# Fitting a minibinder to pyridoxal kinase

This site on pyridoxal kinase poses a mixed chemical problem. It offers nonpolar side chains that need covering, a strand edge whose backbone needs hydrogen-bond partners, and charged groups that are costly to take out of water. One small protein, here a minibinder of 86 residues, has to accommodate all three at once. Every structure and binding effect below is inferred by computation, and none is an experimental observation.

The target sequence is: MANEECRVLSIQSTVVFGYVGNKSASFPLQVLGFDVSTINSVQFSNHTGYGKFKGQVLNDDDVECLYEGLKENNIHNFTHLLTGYIGSKSFLQKVGDIIKDMKITNPTLTYVCDPVMGDNGKMYVPKELLPVYKETILPLADIITPNQYEADCLPVVMKQTVHQCHNGTA

The starting binder is: MIVITKEEVAIEAGEDAIPYASAILMFLLTPERRGDSTDEEMKQAVKDAYLRMAEAHGDEEFTEEDAEAQGDAHLRLFRRGMARAQ

A model of the two together, with the target as the first chain:
């Protein structure tokens, strides 16, 4: 009942100044009663729309290392997972491995996925992410929040006409 | 799996709701937070969350009527997503 702890792992970007990714998502989740833990896949000074920014980008070994640290201390039992922008295939594949392990620890894990890949006919990530989302990530998700471009690319059951998101492939 | 597009969120709840959509949907899918909540109880929880967020952000223009509209919109989005997933 209401005594279940709602512990979220959120794997997204963050910024020092402003609100994107984890910095944007943490407060609403806390208001709604979730205990939020973050892995900041990207830490920038500010969002890229300013034109100039500095920061660090985690790779697949970094996210694995952080998750291993949680496992070694038996504090990896989350009830919810939230993921957003992921810019490389190897990182996304590692996230897939982590989701599977989290589901072994908690078979009722709720996974909300924002499958950020592109918009308005333009893909902003390597196209190699598409098969990983289709084959590995989306089958593990409970909710996805694509834009229309991303929805057209993904093999989801929609009541609308499916639009492939490729030009010059397949 | 429930699919709710950002465009659907914008149409039903407004573009300003898009950054909150994942959190609201996660909450609506989590009965442990609300138990066996009725539609009205779930709507009230979303409304309360929006009022708390507006207060924290100093948005004095955000009214209780705006929060009510957000509750209605997000519940409709969630119900549509659930029905589509069947």

The binder's short N-terminal strand pairs with the target backbone at D142 and I144, and four helices follow it. Helix 1 begins beside target P146 to Q148, helix 2 lies across a largely nonpolar surface, and helix 3 meets the target helix carrying F27, P28, V31 and L32. Each candidate is compared with the reference, the best design up to that point. Replacements always refer to the binder.

## The flanking helices

What does A83R do in helix 4, where the alanine has no lasting contact with the target? The candidate underperforms in silico by a wide margin. The complex cannot be placed reliably, and with no original contact to lose, the contacts offer no explanation. The starting design remains the reference.

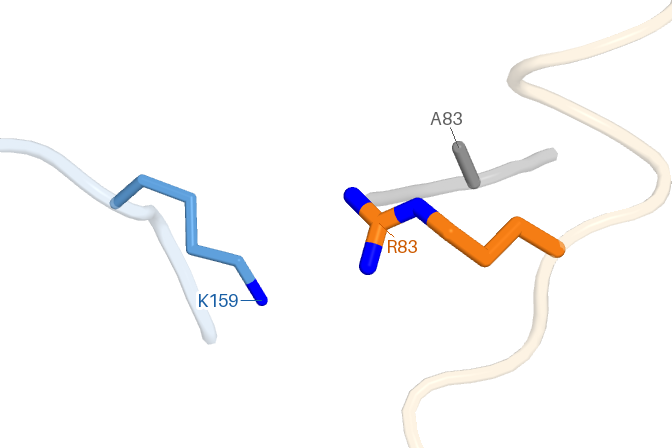
A83R overlaid on the earlier pose near target K159, with the old side chain gray, the new one orange and target residues blue. Dashes in these pictures mark polar contacts in a single prediction; the text goes by what most predictions agree on, which may be fewer bonds.

How does E7D fare in helix 1? The glutamate rests against target N147 and Q148, hydrogen-bonds to the Q148 backbone and lies near the like charge of target D119. The replacement is strongly disfavored by the calculation, and no dependable binding arrangement emerges. Aspartate keeps the charge but is one methylene shorter, so it may lack the reach for those contacts.

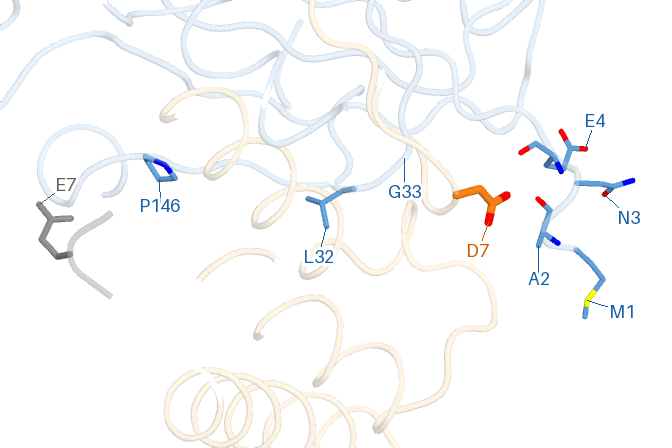
E7D overlaid on the earlier pose, with target residues including E4, L32, G33 and P146.

## The face beneath helices 2 and 3

In helix 3, A49 touches target L32, so what follows from A49F? The candidate is a better predicted binder and becomes the reference. The ring spans target P28, V31 and L32, although binder H57 loses touch with target F27. Phenylalanine probably covers nonpolar surface that a methyl group leaves open.

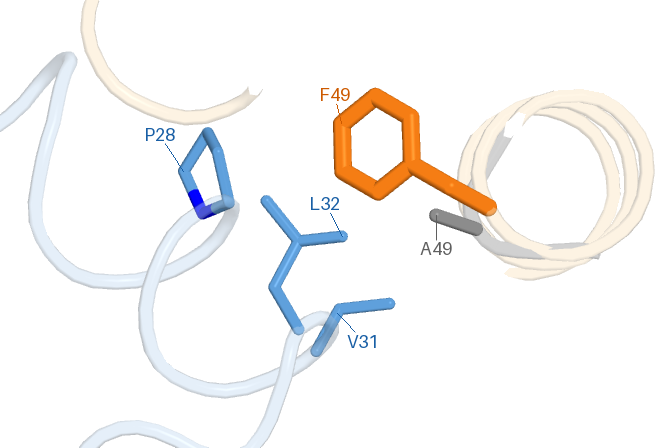
A49F with target P28, V31 and L32.

What is the effect of T30A in helix 2, where the threonine lies against target H80 and hydrogen-bonds to it? Predicted binding is about unchanged, so threonine stays. The alanine makes no persistent contact, and binder S22 loses a hydrogen bond to target T145. Meanwhile binder R33 gains a hydrogen bond to target T110 and a salt bridge to target D142. Either these changes offset one another or the H80 contact contributes little.

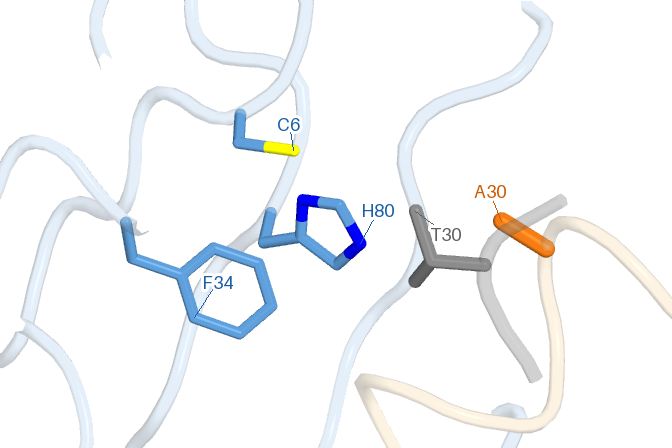
T30A with target C6, F34 and H80.

R52 in helix 3 leans on target V31 and hydrogen-bonds to its backbone; what happens with R52A? This is a far poorer predicted binder, for which the calculation finds no trustworthy placement. Alanine removes the charge, the hydrogen-bonding group and the long carbon chain together, so this candidate alone cannot show which matters.

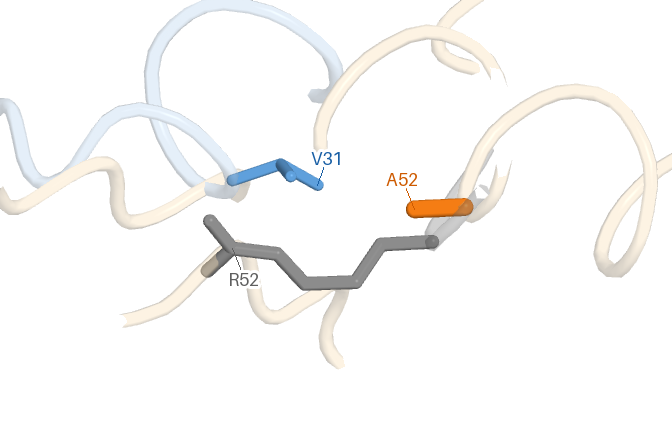
R52A overlaid on the earlier pose beside target V31.

With F49 covering target P28, V31 and L32, how does F49I compare? It is predicted to diminish binding sharply, and phenylalanine is kept. Isoleucine reaches the same residues, but the binder shifts. Binder P19 now meets target S24 and A25, and binder A23 meets target P28. Binder M1 leaves target A141, and binder I2 loses its backbone bonds to target D142 and I144.

Since alanine here allows that strand pairing, smaller size alone is an unlikely cause. Isoleucine branches close to the backbone and may seat the helix differently.

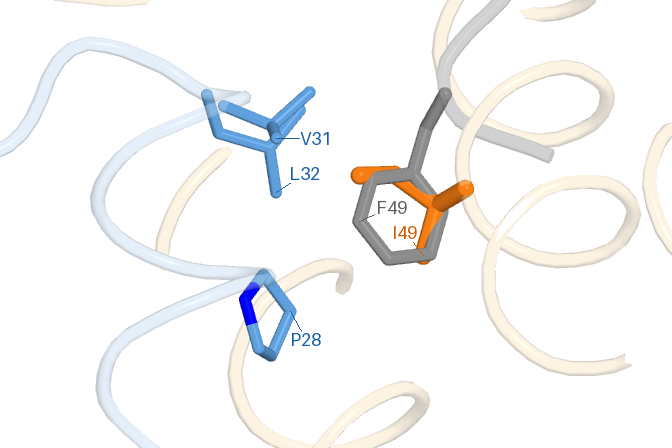
F49I with target P28, V31 and L32.

## The end of helix 4

In the current reference, R84 touches target M158, so what does R84P bring? The candidate underperforms in silico. Proline has no regular contact with the target, and the overall result is poorer even though binder E7 no longer sits near the like charge of target D119. The cause could be the missing M158 contact or proline's tendency to disturb a helix.

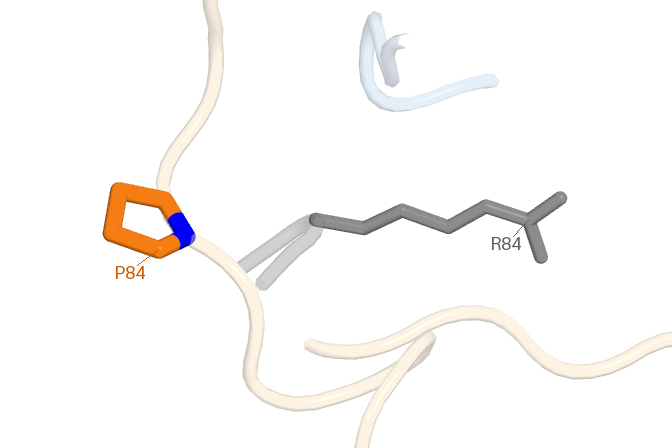
R84P with the old binder overlaid on the new pose and no target residue near enough to draw.

And R84Q, which replaces the same arginine beside target M158? The calculation rates it about level with the reference, which is retained. Glutamine also gives up the contact, so that contact appears dispensable. The proline penalty more likely comes from the backbone, since proline has no amide hydrogen to donate within a helix.

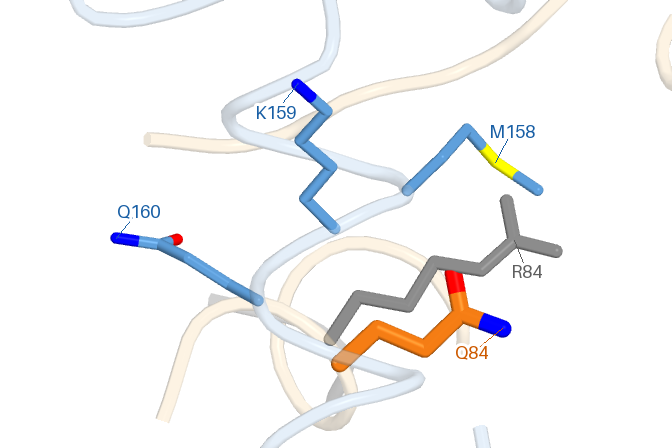
R84Q with target M158, K159 and Q160.

## The end of helix 2 and the strand edge

P31 in helix 2 makes no sustained contact with the target; how does P31E turn out? It is predicted to boost binding, and the new reference carries A49F+P31E. The glutamate makes no sustained contact either, but nearby binder R33 now hydrogen-bonds to target T110 and forms a salt bridge with target D142.

Removing proline may let the helix end settle and present the arginine. The same R33 contacts appear with T30A without a net gain, however, so they may be only part of the explanation.

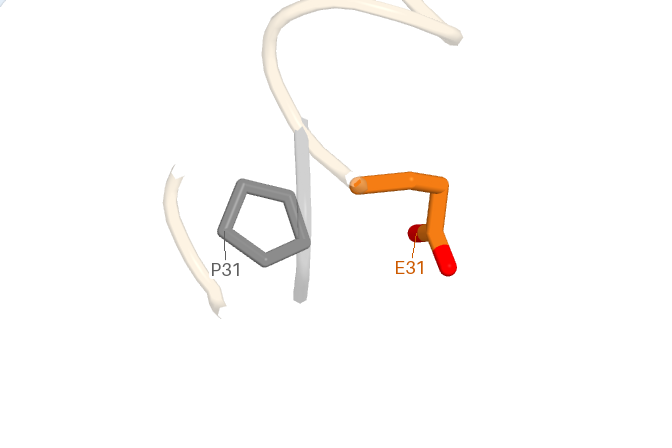
P31E, with no target residue near enough to draw.

What about T5M, in the link between the binder's strand and helix 1, where threonine only grazes target P146, Q148 and A151? Predicted binding stays much the same, and the replacement is not adopted. Methionine makes fuller contact with those residues, but the hydrogen bonds from binder S22 to target T145 and from binder R52 to target V31 disappear. The added packing may simply balance those losses.

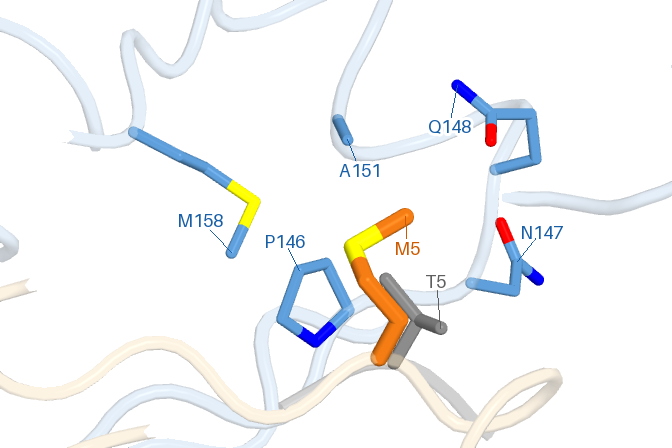
T5M with target P146, N147, Q148, A151 and M158.

S22 in helix 2 hydrogen-bonds to target T145, so where does S22L lead? The calculation disfavors it heavily. The binder adopts a different pose, with the leucine against target L32. Other candidates lose the T145 bond with little net effect, which suggests that the larger problem is fitting leucine's bulk into a space suited to serine.

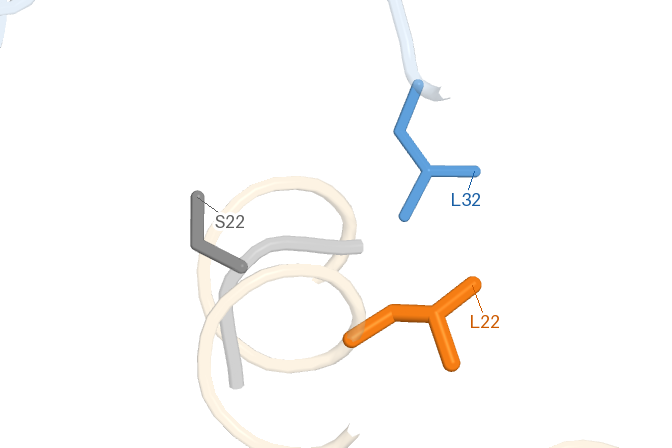
S22L with the old binder overlaid on the new pose, near target L32.

How does the design respond to R33S, given the arginine's hydrogen bond to target T110 and salt bridge to target D142? It becomes a much poorer predicted binder, with no well-defined position on the target. Serine is uncharged and probably too short to reach either partner. The result is consistent with R33 anchoring this end of helix 2 in the current reference.

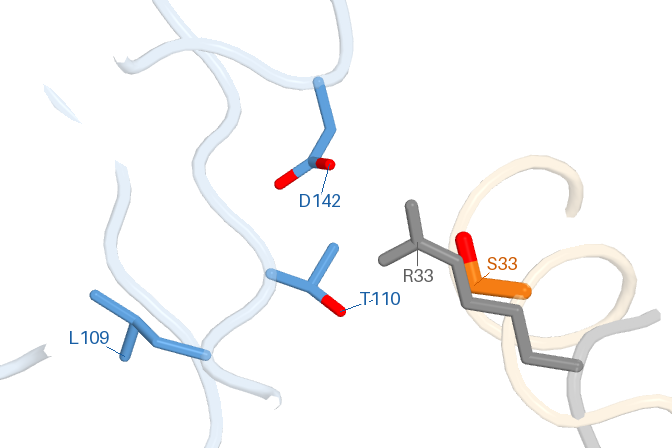
R33S overlaid on the earlier pose, with target L109, T110 and D142.

## Around the target's P28 to F34 stretch

Binder F27 in helix 2 sits against target L32 and F34; what does F27N change? The candidate performs about as well as the reference in silico and does not displace it. Asparagine keeps both contacts and adds a hydrogen bond to the backbone of target A2. Elsewhere, binder M1 reaches target L138 and binder L29 reaches target T110, while binder V3 leaves target V157. The position may be exposed enough for a polar bond to make up for the ring.

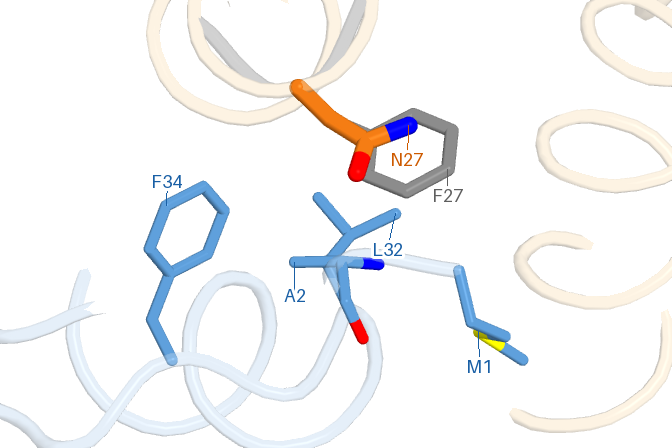
F27N with target M1, A2, L32 and F34.

What comes of A23K, at a helix 2 alanine that touches target L29? There is little predicted difference, and alanine remains. Lysine extends to target A25 and L82 as well as L29, presumably using its carbon chain. Binder M26 loses contact with target L82, and binder S22 still touches target T145 but no longer hydrogen-bonds to it. The lysine seems to redistribute contacts more than improve them.

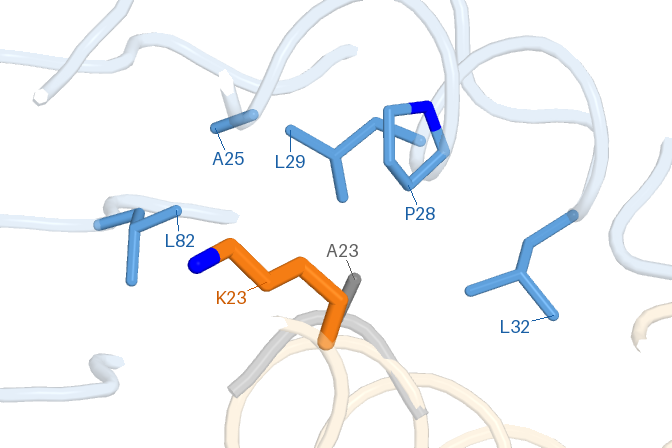
A23K with target A25, P28, L29, L32 and L82.

Back at R52, with its side-chain contact and backbone hydrogen bond to target V31, how does R52E do? The calculation is essentially indifferent, so arginine stays. Glutamate loses the hydrogen bond and reverses the charge, yet still lies against V31. Taken with the large penalty for R52A, this suggests that the position needs enough side-chain length to cover V31, with the terminal group mattering much less.

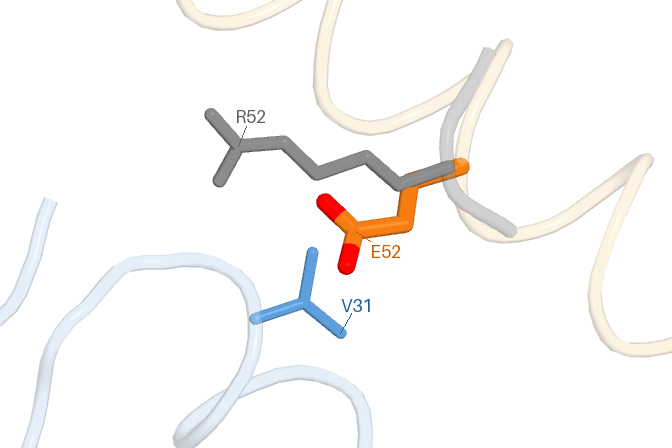
R52E beside target V31.

Y20 in helix 2 rests on target P28, so what is the result of Y20W? The candidate falls far below the reference in silico. The binder shifts, and tryptophan holds no consistent contact with the target. Binder V3 leaves target V157, and the hydrogen bonds from binder S22 to target T145 and from binder R52 to target V31 are lost. The larger ring system probably cannot occupy tyrosine's place without moving the helix.

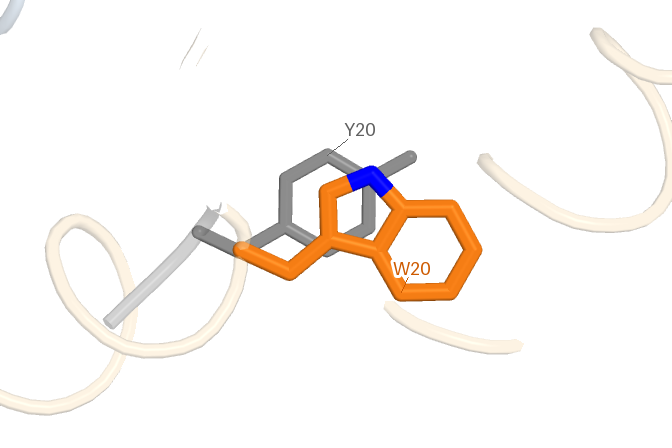
Y20W with the old binder overlaid on the new pose and no target residue near enough to draw.

## The complete interface

The best design overall is A49F+P31E, a far better predicted binder than the start, with a confidently modelled interface.

Its sequence is: MIVITKEEVAIEAGEDAIPYASAILMFLLTEERRGDSTDEEMKQAVKDFYLRMAEAHGDEEFTEEDAEAQGDAHLRLFRRGMARAQ

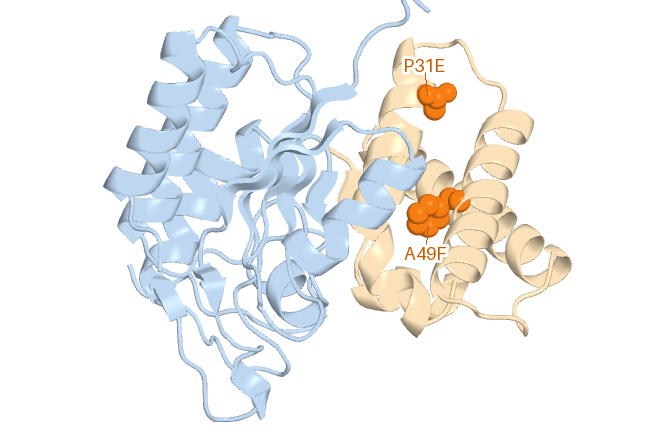
The whole final complex, with the target pale blue, the binder pale orange and the side chains changed by A49F+P31E as orange spheres.

In the model, binder I2 and I4 pair with the target strand edge, binder K6 forms a salt bridge with target D114, and binder M26 nestles among target V8, F34, H80, L82 and V112. These positions are never varied, so their importance is inferred from structure alone.

The predictions favor phenylalanine at binder position 49 to cover target P28, V31 and L32, tyrosine at 20 against target P28, and a long side chain of either charge at 52 against target V31. On the polar side, they favor glutamate at 7 to reach target Q148, a small serine at 22 beside target T145, and arginine at 33 for target T110 and D142, with glutamate in place of proline at 31. Binder positions 5, 23, 27 and 30 tolerate the replacements tried, without predicted gain.

The calculations argue against shortening the binder's side chains at 7, 33 or 52, adding bulk at 20 or 22, and placing isoleucine at 49, arginine at 83 or proline at 84. Overall, they favor side chains whose length and shape fit this surface while leaving the strand pairing and the seating of the helices intact.